The starting design was a 67-residue minibinder that rested two helices and the loop between them against the nitrogen fixation protein NifX from Bacillales.

Target: MKVAFSTADGESINTHFGYSAAFDIYEITKGRYEKLATRVIINEENNNESDRIEERLNLIIDCTLLFITQIGPTAAARVTRNKIMPVKVKEDTLIKEQLDKLLKMLQTNPPLWLVKAMNDRTKEEEHLQS

Starting binder: DEERAYRRVLANLKSIARMGRGVYETPEGALREISAFMRPLSSASDRVFDRAVREFRRYLEAEAAAQ

Computed backbone of the complex, before any changes:
């Protein structure tokens, strides 16, 4: 499962989705997590809300969860429509803390909605690769 | 403050319910699993989280009645 974190420093979740310059992408399994990439916004001069949302959505399109401090209702609807669950957290929540909690959840008792979301994502990846 | 934390928790619970639409047969099942997922991820106190869960129950029941 891939998880995106809206972050300015790579340590804390501390940026608004619509104005974040970067997202840290982690892959998490039942046994471990690892950072895959920092994906960055190249065009910071977009003034159109829809274009800002689309640019950022494209950077996280393969993720199941998105951790952010703020997200507008239009962005949240578009993110959710793409089967990405936005999780709002208190500013300066540590990325490592959230990853540790997710890892424990996956090892013990993952909820049905999350299992379904991960299965749907795997089917989409297999289709694209074929 | 507590009101901001409450709104954040409630928004997260509702977002999961919308994404998981069709997974749970009953509001009680959805309430139990979604709240259990979010509680360890939340920085809110148990008092604030439980308040959000009570309102989230009402949300789930209203969604079920509308269908």
């Amino acid at each position: 499962m891939k998880v995106a974190f809206s972050t300015a420093d790579g340590e804390s979740i501390n940026t608004h989705f619509g104005y974040s310059a970067a997202f840290d992408i982690y892959e998490i399994t039942k046994g471990r997590y690892e950072k895959l990439a920092t994906r960055v916004i190249i065009n910071e001069e977009n003034n159109n809300e829809s274009d800002r949302i689309e640019e950022r959505l494209n950077l996280i399109i393969d993720c199941t969860l998105l951790f952010i401090t703020q997200i507008g209702p239009t962005a949240a609807a578009r993110v959710t429509r793409n089967k990405i669950m936005p999780v709002k957290v208190k500013e300066d929540t540590l990325i490592k803390e959230q990853l540790d909690k997710l890892l424990k959840m996956l090892q013990t008792n993952p909820p049905l909605w999350l299992v379904k979301a991960m299965n749907d994502r795997t089917k989409e990846e297999e289709h694209l690769q074929s | 403050d507590e009101e901001r934390a409450y709104r954040r928790v409630l928004a997260n619970l509702k977002s999961i319910a919308r994404m998981g639409r069709g997974v749970y047969e009953t509001p009680e099942g959805a309430l139990r699993e979604i709240s259990a997922f979010m509680r360890p991820l939340s920085s809110a106190s148990d008092r604030v989280f439980d308040r959000a869960v009570r309102e989230f129950r009402r949300y789930l029941e209203a969604e079920a009645a509308a269908q």

The binder's first helix ran along target residues K83 to K90, its loop covered target L112 and W113, and its second helix reached target K101, L102 and M105. All structures here were modelled, so read every effect on binding as a prediction rather than a measurement. Each step was made on, and compared with, the best design so far, called the reference.

The first mutation, R8W, made the modelled interface deteriorate. In helix 1, arginine had lain against target K88, V89 and K90, whereas the tryptophan variant could not be placed reliably. A flexible side chain may suit that stretch better than a rigid ring.

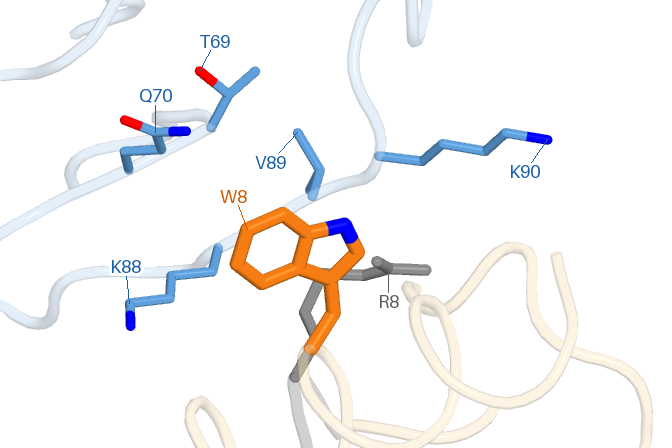
R8W beside target K88, V89 and K90, with the old side chain gray, the new one orange and target residues blue. In every panel, a dashed line is a polar contact in that particular model; the text goes by what most predictions agree on, which may be fewer bonds.

S15I left predicted binding about the same. This helix 1 serine only grazed target P86, and isoleucine packed against it. Other contacts shifted, including loss of the hydrogen bond from binder Y24 to target W113, which may have offset the added nonpolar contact.

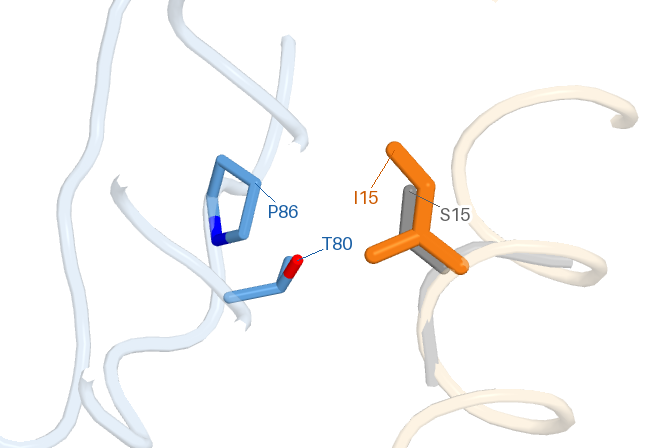
S15I near target T80 and P86.

With N12F and M38V together, the design was predicted to bind far more weakly and had no dependable pose. Binder N12 had hydrogen-bonded to the backbone of target K88, which a phenylalanine side chain cannot do, while M38 in helix 2 had only skimmed target M85 and V87. The missing bond is a plausible cause, but the mutations were not separated.

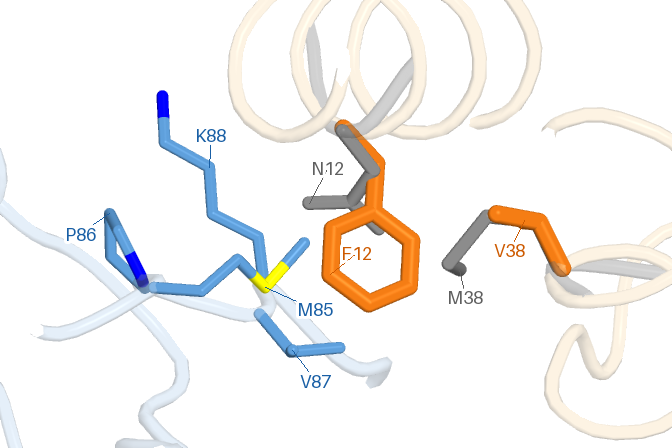
N12F and M38V, overlaid on the reference pose, near target M85 to K88.

Pairing S15R with Y24L made little difference to the modelled interface. Arginine reached target T80 and P86. In the binder's loop, leucine still touched target W113 but lacked tyrosine's hydrogen bond to that backbone and its contact with target L112. Gains and losses may have balanced.

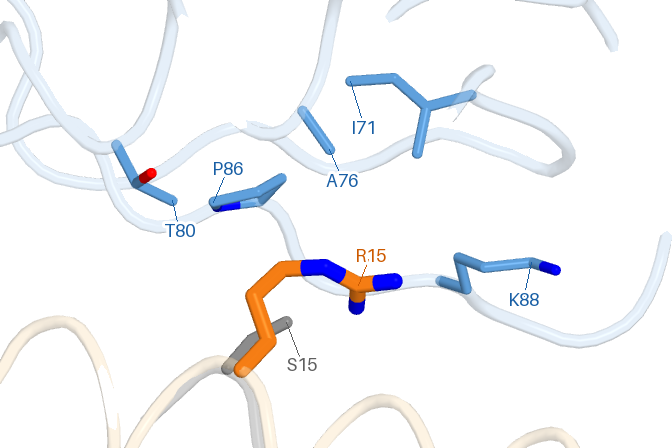
S15R with target T80, P86 and K88.

After S43Q, predicted binding was essentially unchanged. In the loop following helix 2, serine had scarcely reached target K90. Glutamine bonded to its backbone and packed on target V89, K90 and T93. The contacts do not explain why this brought no benefit.

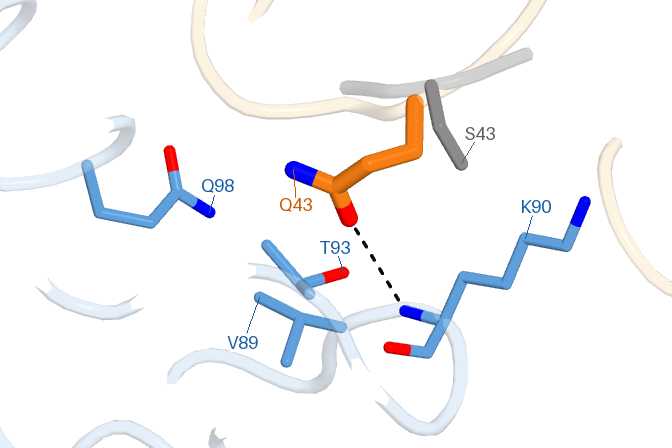
S43Q beside target V89, K90 and T93.

E33W with F37I caused a large deterioration of the modelled interface, leaving no reliable pose. Both sit in helix 2, where E33 had bonded to the backbone of target L112 and F37 had nestled among target L102, M105, P111 and W113. Tryptophan lacks glutamate's acceptor oxygens and isoleucine lacks the broad ring, so either could have been responsible.

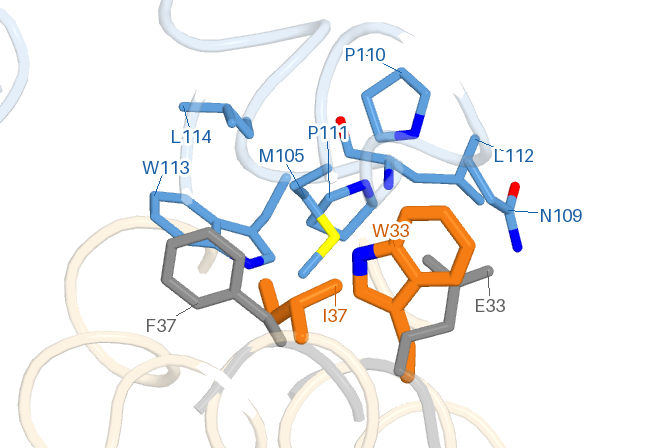
E33W and F37I, overlaid on the reference pose, near target M105, P111, L112 and W113.

The R8Y variant was predicted to bind more weakly. As with tryptophan, arginine's packing along target K88 to K90 gave way to an uncertain placement, again suggesting that an aromatic ring substituted poorly here.

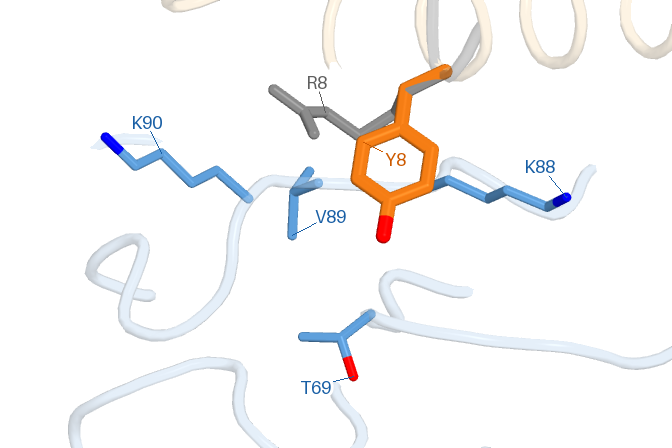
R8Y, overlaid on the reference pose, beside target K88, V89 and K90.

G20S and P40M together improved the modelled interface greatly, and this design became the reference. In helix 2, P40 had offered a backbone hydrogen bond to target K101. Methionine instead packed on target K104 and M105, and neighbouring binder L41 gained target F67. Binder position 20 only brushed target W113, before and after. A long nonpolar side chain reaching the target helix is an attractive explanation, though replacing glycine and proline might also have steadied the binder's helices, and neither mutation was tested alone.

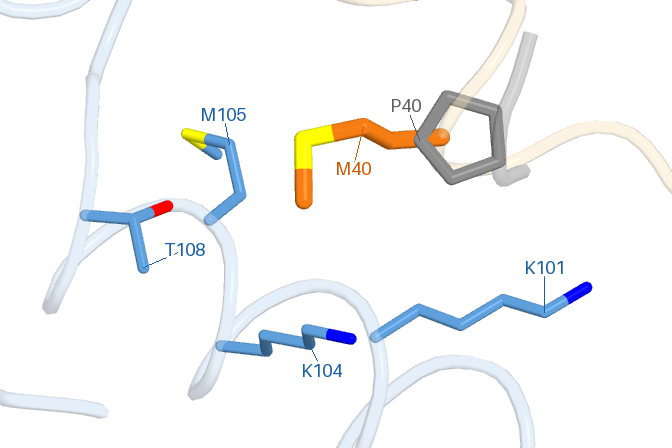
P40M with target K101, K104 and M105.

S35T had no appreciable effect on predicted binding and was not kept. Neither side chain at this helix 2 position made lasting contact with the target, so the extra methyl group probably had nothing to engage.

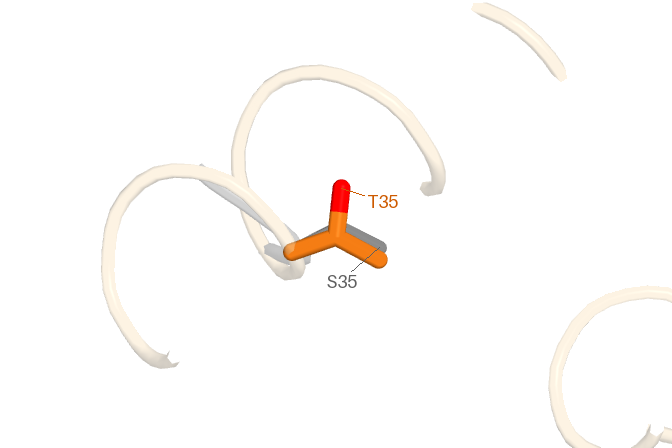
S35T, with no target residue close enough to draw.

When R8Y was combined with I34M, the modelled interface deteriorated sharply. Tyrosine here retained the contacts with target K88 to K90 and added a bond to the backbone of target T69. In helix 2, methionine lost isoleucine's faint touch on target W113. Those changes hardly explain the size of the drop, although R8Y had already fared poorly alone.

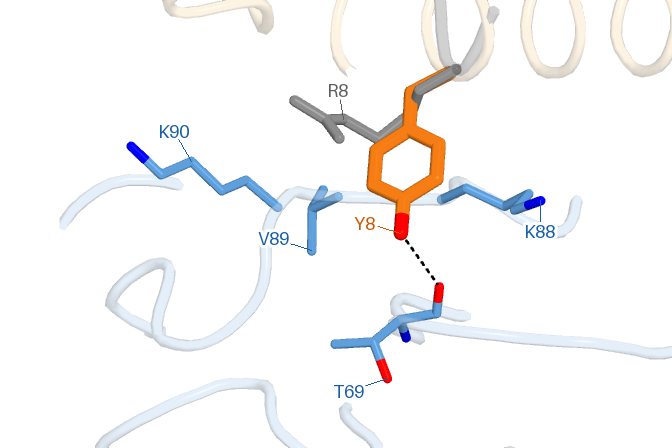
R8Y near target T69, K88, V89 and K90.

E33I plus S42Q gave a design predicted to bind much more weakly. Isoleucine stayed against target P111 but could not reproduce glutamate's bond to the target L112 backbone, and binder Y24 lost both its L112 contact and its bond to target W113. Glutamine, replacing a loop serine that had grazed target K101, bonded to the backbone of target K88. The losses around L112 may have outweighed that gain.

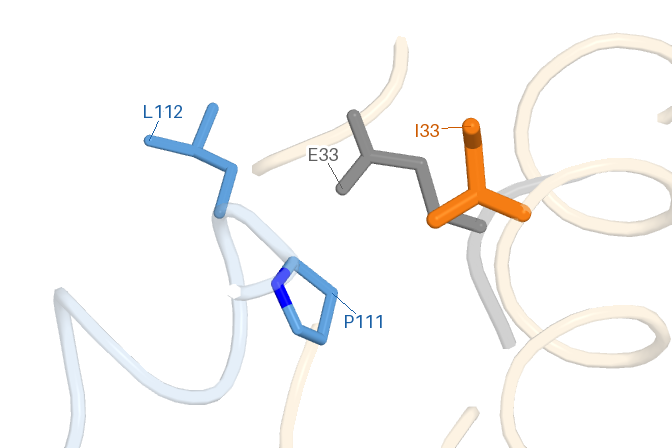
E33I beside target P111 and L112.

E33D improved the modelled interface and was carried into the reference. Aspartate preserved the packing on target P111 and the bond to the target L112 backbone, while binder V23 regained a contact with target K116. Since the mutation stood alone, the credit was its own. Perhaps the shorter side chain held the same carboxylate in place with less flexibility.

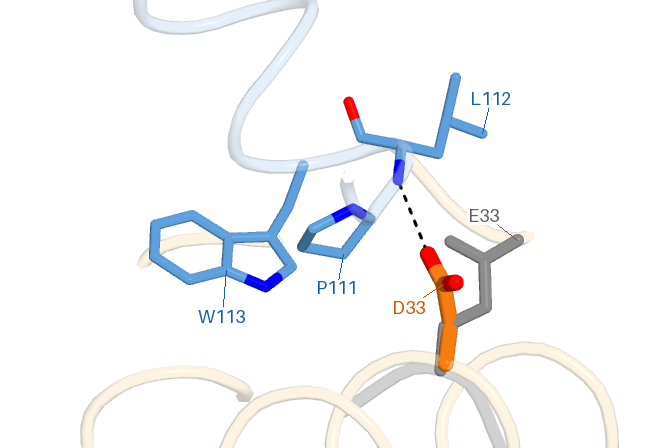
E33D with target P111, L112 and W113.

With N12Y, predicted binding became far weaker. Asparagine had fitted against target V87 and K88 and bonded to the K88 backbone, but the tyrosine variant found no convincing pose. This single mutation supported the idea that the target strand needs a compact polar partner here and accommodates a large ring badly.

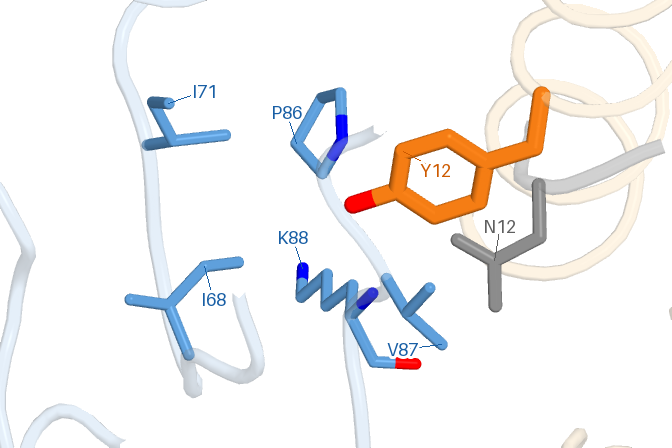
N12Y near target P86, V87 and K88.

The modelled interface deteriorated markedly under V23T and D33M. The loop valine had touched target L112, W113 and K116, and aspartate had held target P111 and L112. Neither replacement kept a stable contact, and binder Y24 lost its bond to target W113. Making a nonpolar contact more polar while removing a hydrogen-bond acceptor probably loosened this whole patch.

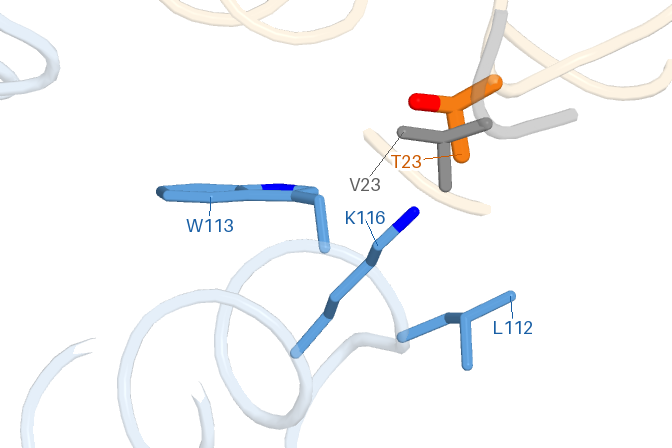
V23T beside target L112, W113 and K116.

A step combining S20R and L41F was predicted to bind far more weakly. Arginine, reaching further than serine, packed on target W113 and A117 and formed a salt bridge with target D120. Phenylalanine kept leucine's packing partners, target F67, K101 and L102, and added Q98, but lost a backbone bond to K101. Binder M19, V23 and M40 each lost a contact, so the bulkier pair may have disturbed the surrounding fit.

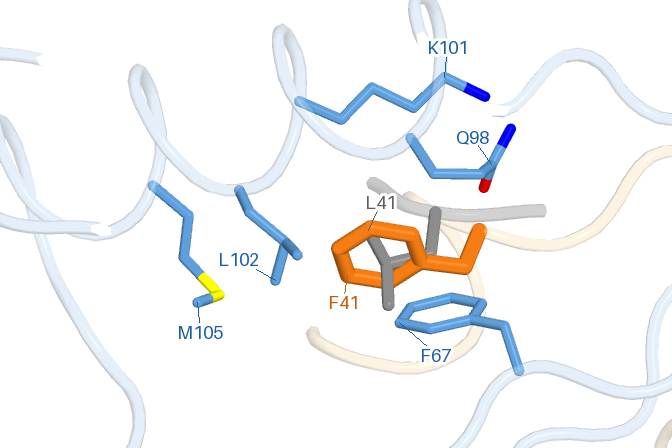
L41F among target F67, Q98, K101 and L102.

With S20N and G29E, the design was predicted to bind more tightly and became the reference. Asparagine packed on target W113, which serine had barely reached, while position 29 in helix 2 remained without steady contact. Binder D33 gained packing on target L112 and a bond to the W113 backbone, as binder Y24 let go of W113. That rearrangement may explain the gain, but an indirect contribution from binder E29 cannot be excluded.

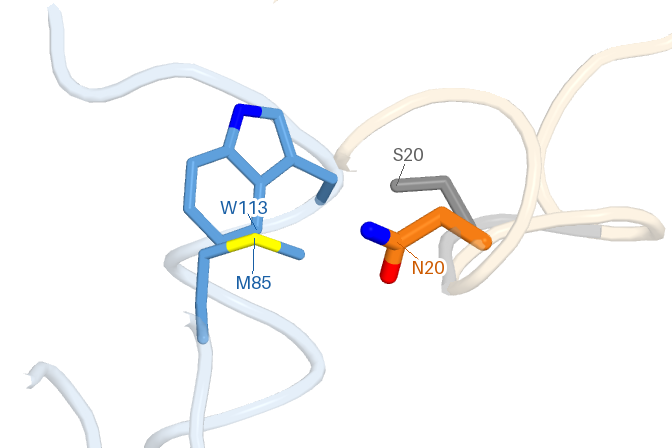
S20N near target M85 and W113.

That design was the best overall. It carried G20N, G29E, E33D and P40M relative to the start and was predicted to bind far more tightly.

Final binder: DEERAYRRVLANLKSIARMNRGVYETPEEALRDISAFMRMLSSASDRVFDRAVREFRRYLEAEAAAQ

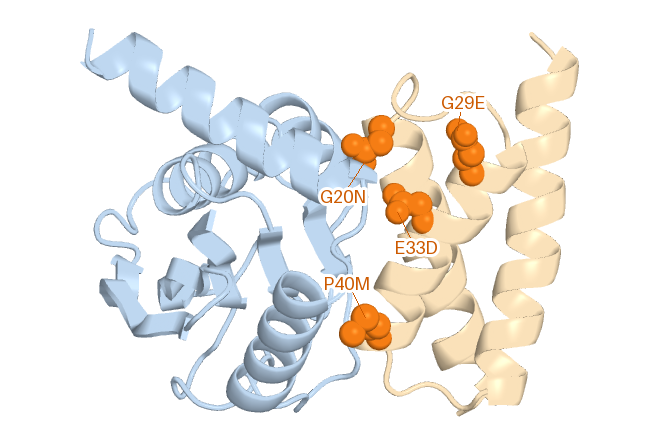
The final complex, with the target pale blue, the binder pale orange and side chains that differ from the start as orange spheres.

For this target, the predictions favor small polar side chains that bond to its backbone, surrounded by nonpolar packing. Along the target strand, that means binder N12 at the K88 backbone, a flexible arginine at binder position 8, and binder I16 and M19 over target M85. Around target P111 to W113, they favor a carboxylate at binder position 33, preferably aspartate, with binder V23 and F37 packed nearby and a modest side chain such as asparagine at 20. Against the target helix, they favor methionine at binder position 40 and leucine at 41. The preferences at 20, 23, 37, 40 and 41 rest on paired mutations, and positions 16 and 19 were never varied.

The predictions argue against aromatic rings at binder positions 8 and 12 and, from paired mutations only, against hydrophobic residues at 33 or extra bulk at 20 and 41 together. They also give no reason to chase contacts for their own sake, since added packing at binder positions 15 and 43 left predicted binding where it was.